Engineer: The target is the bacterial toxin RelG: MAYSISYHRLVKSEDIPKLDSAIKTRIKKAIETRLMVAPEKYGEPLRKTLKGYWKLRVGDYRVVFRVEGDEITVLGIRHRRDIYKVMTEGRTQR

The starting minibinder is: QEEEEEEREDLKLILSIMYPFHINEIKSPKLREEYKRRAKRLLNDPNASIDELRELYEEIVKALQ

Co-folded model of the target and the binder:
């Protein structure tokens, strides 16, 4: 059966707005056609010490997610070469 | 050395999420600042040591218990 999907607030407020429209569309389609259908078929588990976290590859982007029952939570969307962008966000912390 | 690159990428991915996600759950302000500094340094280093990345991840997980 289909999985429900939710997005962490920082994915909605930070990760998604930084994507250009073409990449945003590709990632949305990949989530809808792959993760919501069979997340453990299309996703790859992160290395052994990172139990419970998965990634979906969409071009040079990685969608990090967890699966709990029939619920998928998207935790981050990162370009494999621009992970340092997290530091810019950290500089705005209060 | 594709396996090493993938492991480095995975560690960086999860640390980049843990940094904004869990940092406020660490009670010690001193540890929060130490982990922020180490994470920022390691995430900005294209050749960050896998051992250092793994150590930081494990320390944060332990501090959250």
């Amino acid at each position: 059966m289909a999985y429900s999907i939710s997005y962490h607030r920082l994915v909605k407020s930070e990760d998604i707005p930084k994507l250009d429209s073409a990449i945003k569309t590709r990632i949305k389609k990949a989530i809808e056609t792959r993760l919501m259908v069979a997340p453990e078929k299309y996703g790859e588990p992160l290395r052994k010490t990172l139990k419970g976290y998965w990634k979906l590859r969409v071009g040079d982007y990685r969608v990090v997610f967890r699966v709990e029952g029939d619920e998928i939570t998207v935790l981050g969307i990162r370009h494999r070469r621009d992970i340092y962008k997290v530091m810019t966000e950290g500089r705005t912390q209060r | 050395q594709e396996e090493e690159e993938e492991e480095r990428e995975d560690l960086k991915l999860i640390l980049s999420i843990m940094y904004p996600f869990h940092i406020n759950e660490i009670k010690s302000p001193k540890l929060r600042e130490e982990y922020k500094r180490r994470a920022k340094r390691l995430l900005n280093d294209p050749n960050a040591s896998i051992d250092e990345l793994r150590e930081l991840y494990e320390e944060i997980v332990k501090a959250l218990q």

Where do they meet?

Analyst: The binder's first helix covers hydrophobic RelG residues, including Leu50, Tyr53, Val64 and Leu75, and pairs its acidic side chains with RelG's Lys55, Arg57, Arg62 and Arg80. All structures and binding changes here are computed predictions, not observations.

Engineer: What about giving the binder aspartate in place of Glu9, glutamate in place of Leu13, alanine in place of Ser16 and serine in place of Glu58?

Analyst: That mutant is expected to hurt badly, and has no reliable placement. Leu13 normally sits against RelG's Val64 and Ile83, and Ser16 hydrogen-bonds to RelG's Arg78. Burying a charge and removing that hydroxyl may both cost.

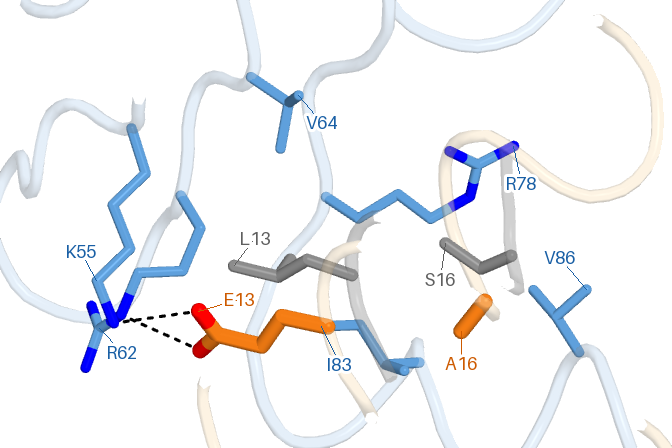
Glutamate in place of Leu13 and alanine in place of Ser16, old side chains gray and new orange, with RelG's Val64, Arg78 and Ile83 in blue. Here and below, any dashes link polar atoms that lie close in one sampled model; the text follows the consensus of the predictions, so the two can differ.

Engineer: Asparagine in place of both Ser16 and Phe21, arginine in place of Lys40 and serine in place of Asn44?

Analyst: This is expected to help, and becomes the parent sequence. Asn16 and Asn21 add hydrogen bonds to RelG's backbone at Asp82 and Leu75 respectively, while Arg40 and Ser44 meet its Val86. Amides suit exposed backbone, though no replacement earns sole credit.

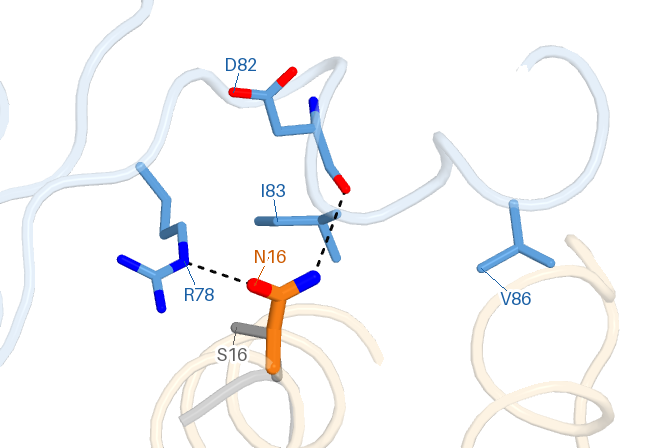
Asparagine in place of Ser16, with RelG's Arg78 and Asp82.

Engineer: Valine in place of Ile14 and arginine in place of Lys30?

Analyst: The pair is computed to be about neutral, so the parent stays. The smaller valine keeps RelG's Leu50 and Tyr53 but loses Leu46. Position 30 makes no lasting contact.

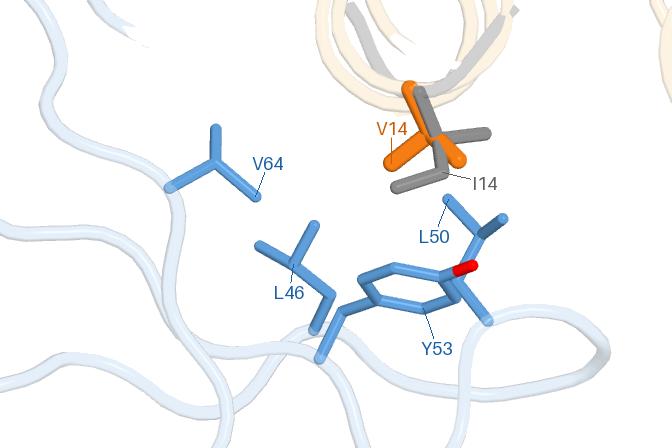
Valine in place of Ile14, with RelG's Leu46, Leu50 and Tyr53.

Engineer: Proline in place of Ile17 and methionine in place of Asn21?

Analyst: They are computed to be strongly unfavorable, leaving the docking uncertain. Proline probably distorts the helix over RelG's Val64 and Leu75, and methionine cannot reproduce asparagine's hydrogen bond.

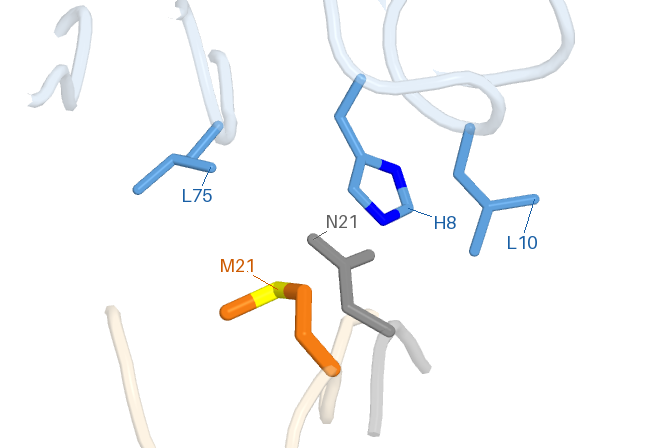
Methionine in place of Asn21, overlaid on the parent pose, with RelG's His8 and Leu75.

Engineer: Phenylalanine in place of Tyr19 and leucine in place of Glu58?

Analyst: Together they are expected to help, and both join the parent sequence. These positions had little contact; now Phe19 rests on RelG's Val86 and Leu58 on its Thr49, plausibly extending the nonpolar interface.

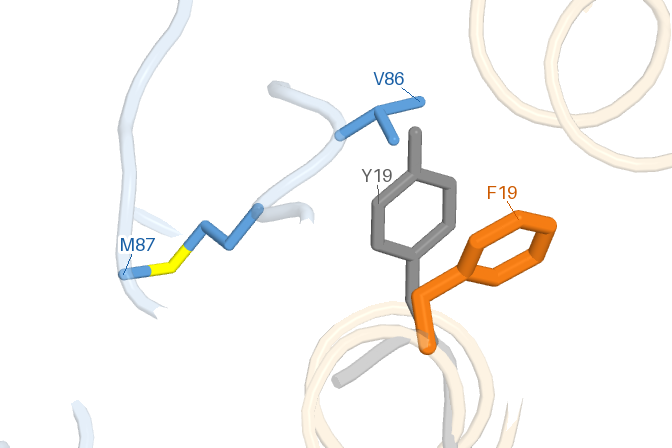
Phenylalanine in place of Tyr19, with RelG's Val86 and Met87.

Engineer: Serine in place of Asn16 and phenylalanine in place of Tyr57?

Analyst: This mutant is expected to hurt. Serine loses the hydrogen bonds to RelG's backbone at Asp82 and Lys85. Phe57 retains tyrosine's packing, so position 16 seems the likelier cause.

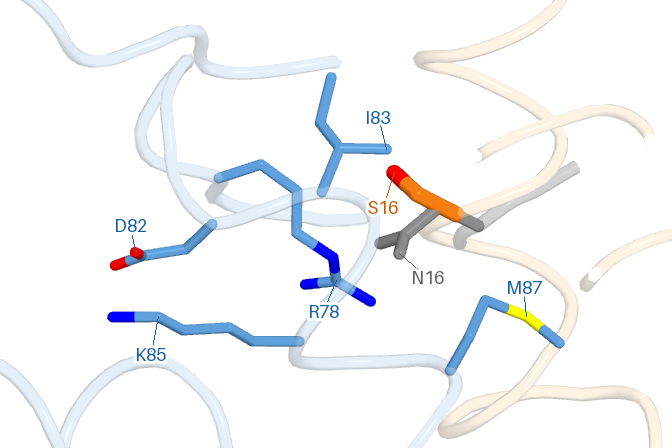
Serine in place of Asn16, with RelG's Arg78, Asp82 and Lys85.

Engineer: Methionine in place of Glu9 and glycine in place of Arg54?

Analyst: That is computed to be very unfavorable, with no dependable complex. Methionine cannot keep the salt bridge to RelG's Arg80, and glycine may loosen the binder's third helix beside RelG's Thr49.

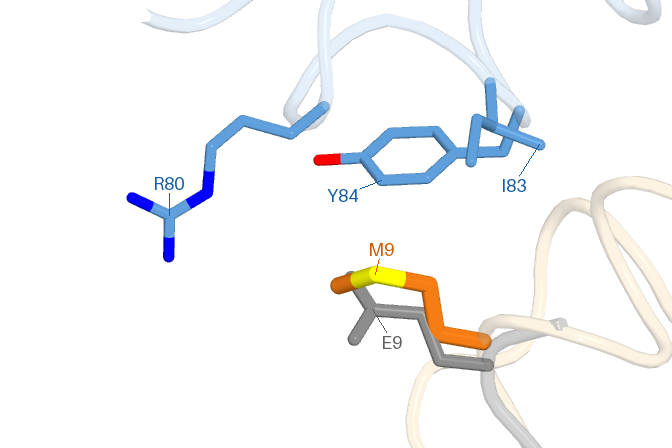
Methionine in place of Glu9, with RelG's Arg80.

Engineer: Serine in place of Asn16, now with glutamate in place of Arg54?

Analyst: The combination is computed to be unfavorable. Glu54 removes a positive charge near RelG's Lys48 and hydrogen-bonds to its Thr49, but serine again forfeits the bonds to RelG's backbone, which apparently matter more.

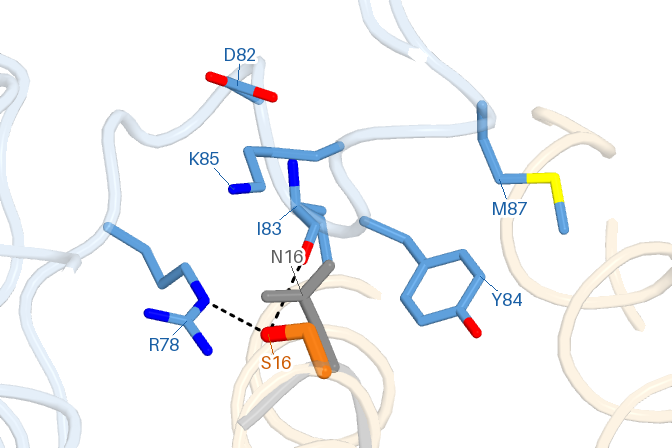
Serine in place of Asn16, with RelG's Asp82, Ile83 and Lys85.

Engineer: Tyrosine in place of Asn16 and arginine in place of Ile23?

Analyst: These are expected to hurt greatly. Tyrosine leans on RelG's Arg78 and Val86 without any of asparagine's hydrogen bonds, suggesting bulk is no substitute. Position 23 stays off the interface.

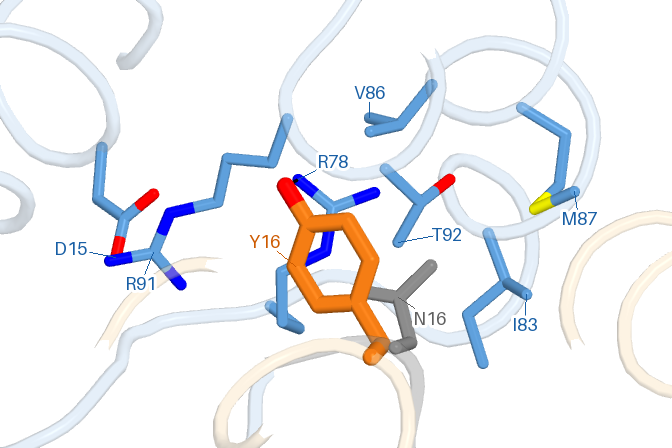
Tyrosine in place of Asn16, with RelG's Arg78 and Val86.

Engineer: Tyrosine in place of Glu7, lysine in place of Ile14, phenylalanine in place of Asn16 and serine in place of Tyr57?

Analyst: The set is computed to be highly unfavorable, and cannot be placed reliably. It removes side chains that pair with RelG's Lys48, bond to its backbone and cover its Leu50 and Tyr53, so several causes are plausible.

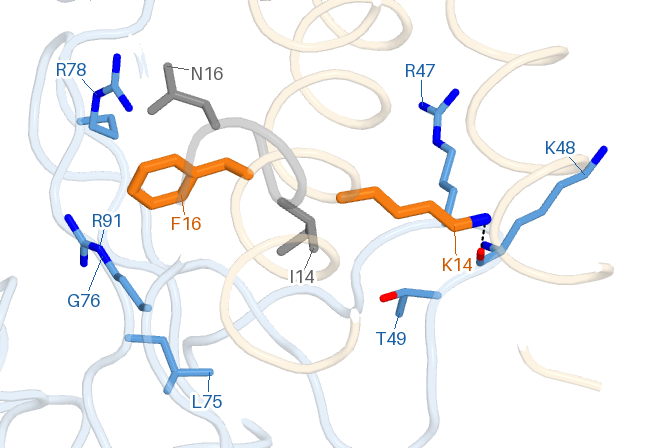
Phenylalanine in place of Asn16 and lysine in place of Ile14, with RelG's Lys48 and Arg78.

Engineer: Proline in place of Ile17 with isoleucine in place of Asn21?

Analyst: This is expected to hurt severely, with no clear binding mode. Proline is again suspect, although isoleucine also lacks the amide that bonds to RelG's Leu75.

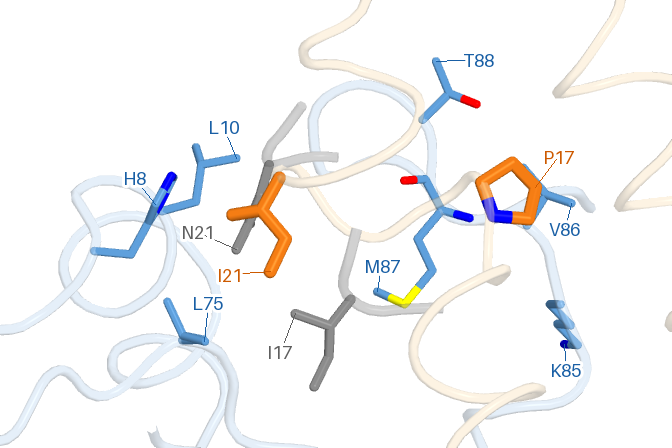
Proline in place of Ile17 and isoleucine in place of Asn21, overlaid on the parent pose, with RelG's His8 and Leu75.

Engineer: Methionine in place of Glu9, tryptophan in place of Asp10, leucine in place of Pro20 and threonine in place of Tyr57?

Analyst: They are computed to be strongly unfavorable, and no trustworthy arrangement emerges. Losing the acids facing RelG's Arg80 and Lys55 may contribute, as may disturbed packing at its Met87, Leu50 and Tyr53.

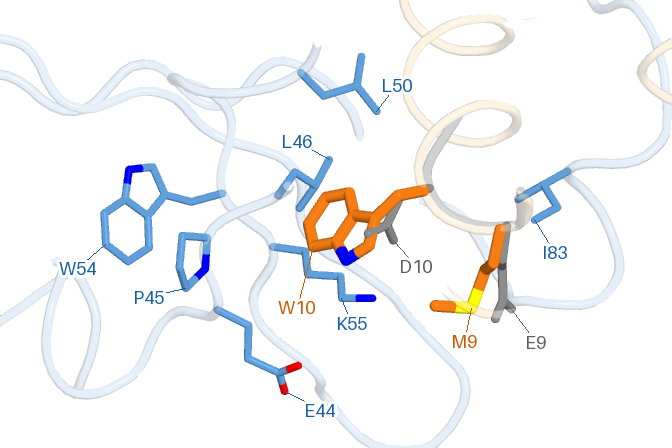
Tryptophan in place of Asp10 and methionine in place of Glu9, overlaid on the parent pose, with RelG's Leu46 and Lys55.

Engineer: Isoleucine in place of Phe19 and glutamate in place of Arg54?

Analyst: Little change is expected, and the parent stands. The binder shifts, with Ile19 leaving RelG's Val86 and Glu54 hydrogen-bonding to its Thr49. Gains and losses may cancel.

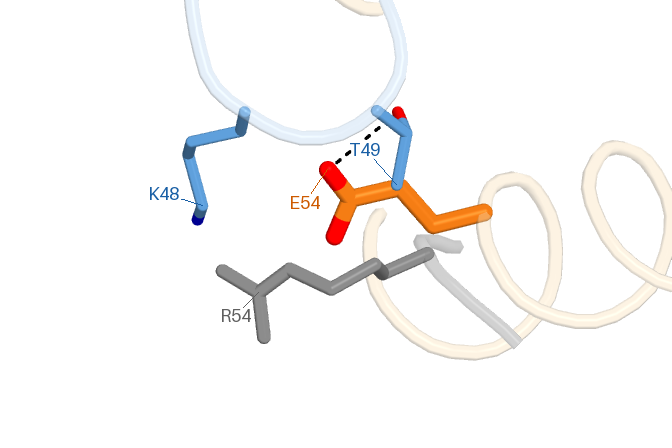
Glutamate in place of Arg54, with RelG's Lys48 and Thr49.

Engineer: Glutamine in place of Asn16 and leucine in place of Tyr57?

Analyst: That is expected to hurt. The longer amide still bonds to RelG's Asp82 but misses Lys85, and leucine loses RelG's Tyr53. The binder also moves, breaking Glu9's salt bridge, which suggests a poorer fit.

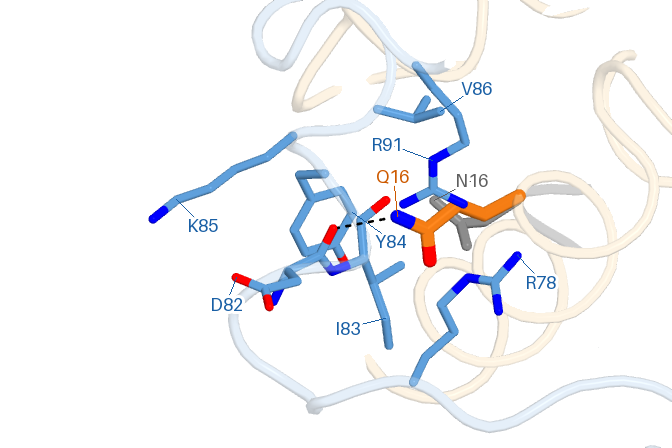
Glutamine in place of Asn16, with RelG's Asp82 and Lys85.

Engineer: Lysine in place of Leu11 and phenylalanine in place of Tyr57?

Analyst: This mutant is computed to be very unfavorable. Lysine gives up leucine's contact with RelG's Leu50, and the binder repositions. Phe57 keeps its partners, so charge beside that hydrophobic patch is the likelier problem.

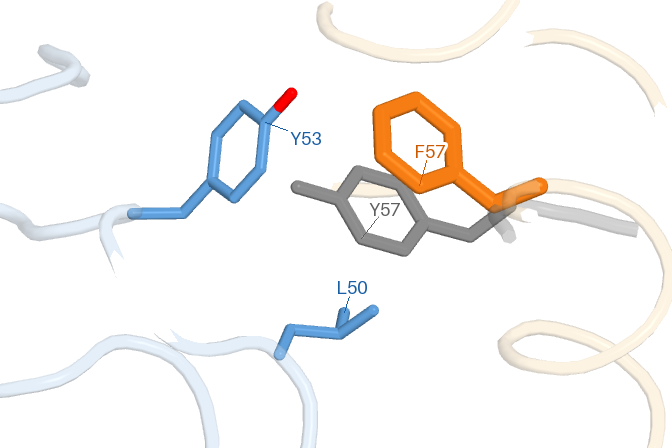
Phenylalanine in place of Tyr57, the parent overlaid on the new pose, with RelG's Leu50 and Tyr53.

Engineer: Valine in place of Ile14 and arginine in place of Glu55?

Analyst: The pair is computed to be favorable and enters the parent sequence. Valine again loses RelG's Leu46, position 55 has no steady partner before or after, and the binder's Leu43 gains RelG's Lys85. These contacts do not clearly explain the improvement.

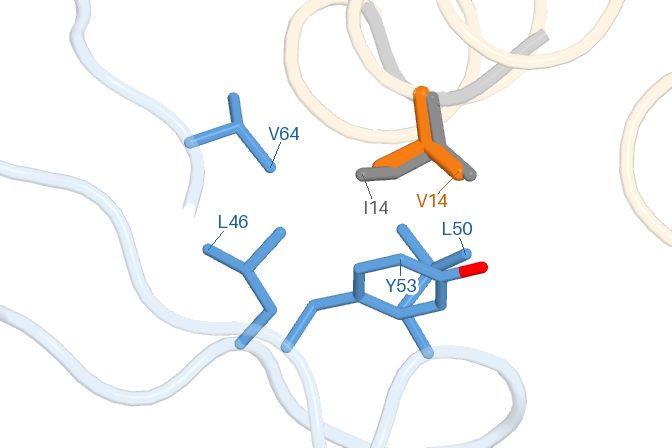
Valine in place of Ile14, with RelG's Leu46, Leu50 and Tyr53.

Engineer: Phenylalanine in place of Pro20 and lysine in place of Tyr57?

Analyst: They are expected to hurt a great deal. Phe20 trades RelG's Met87 for its Leu10, Glu14 and Arg91, while Lys57 loses RelG's Thr49 and Tyr53. The binder's Asn16 also loses hydrogen bonds, perhaps displaced by the new ring.

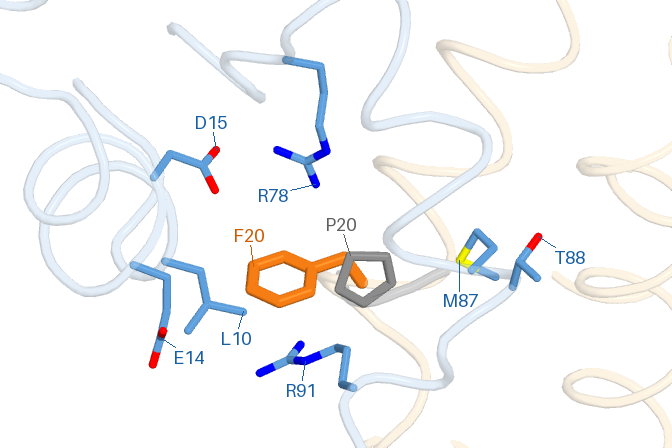
Phenylalanine in place of Pro20, with RelG's Leu10, Met87 and Arg91.

Engineer: Glutamate in place of both Ile17 and Lys36?

Analyst: That is computed to be highly unfavorable, with the placement unresolved. Lys36 only grazes the target, so the likelier cost is a charge where Ile17 covers RelG's Val64 and Leu75.

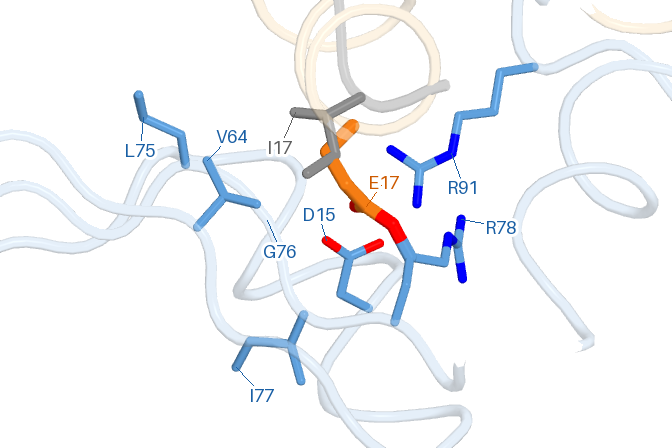
Glutamate in place of Ile17, with RelG's Val64 and Leu75.

Engineer: Glutamine in place of Asp10, alanine in place of Leu13, lysine in place of Arg40 and phenylalanine in place of Leu43?

Analyst: This is expected to hurt badly, yielding no convincing complex. Glutamine lacks the charge for RelG's Lys55, and alanine probably leaves a gap over its Val64. The other replacements may disturb packing around RelG's Val86.

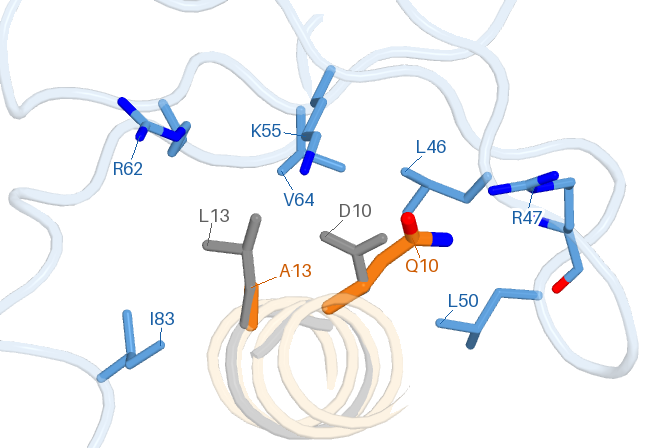
Glutamine in place of Asp10 and alanine in place of Leu13, overlaid on the parent pose, with RelG's Lys55 and Val64.

Engineer: Which design comes out best?

Analyst: The current parent sequence, predicted to be far better than the start: QEEEEEEREDLKLVLNIMFPNHINEIKSPKLREEYKRRARRLLSDPNASIDELRRLYLEIVKALQ

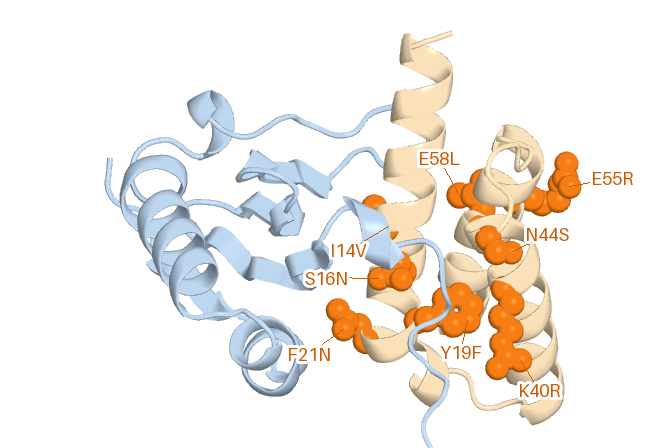
The final complex, RelG pale blue and binder pale orange, with side chains changed from the start as orange spheres.

Engineer: What does RelG want from a binder?

Analyst: The predictions favor a helix with hydrophobic side chains at 11, 13, 14 and 17, covering RelG's Leu50, Tyr53, Val64 and Leu75, and acids at 6, 7, 9 and 10 facing its lysines and arginines. They favor asparagine at 16 and 21 for bonding to RelG's backbone, Pro20 against its Met87, Tyr57 over its Leu50 and Tyr53, and packing around its Val86 from binder positions 19, 40 and 43.

They disfavor charges in the hydrophobic face, proline at 17, loss of the acids at 9 and 10, and shorter or bulkier side chains at 16. Since the replacements come in groups, each single-position preference remains an inference.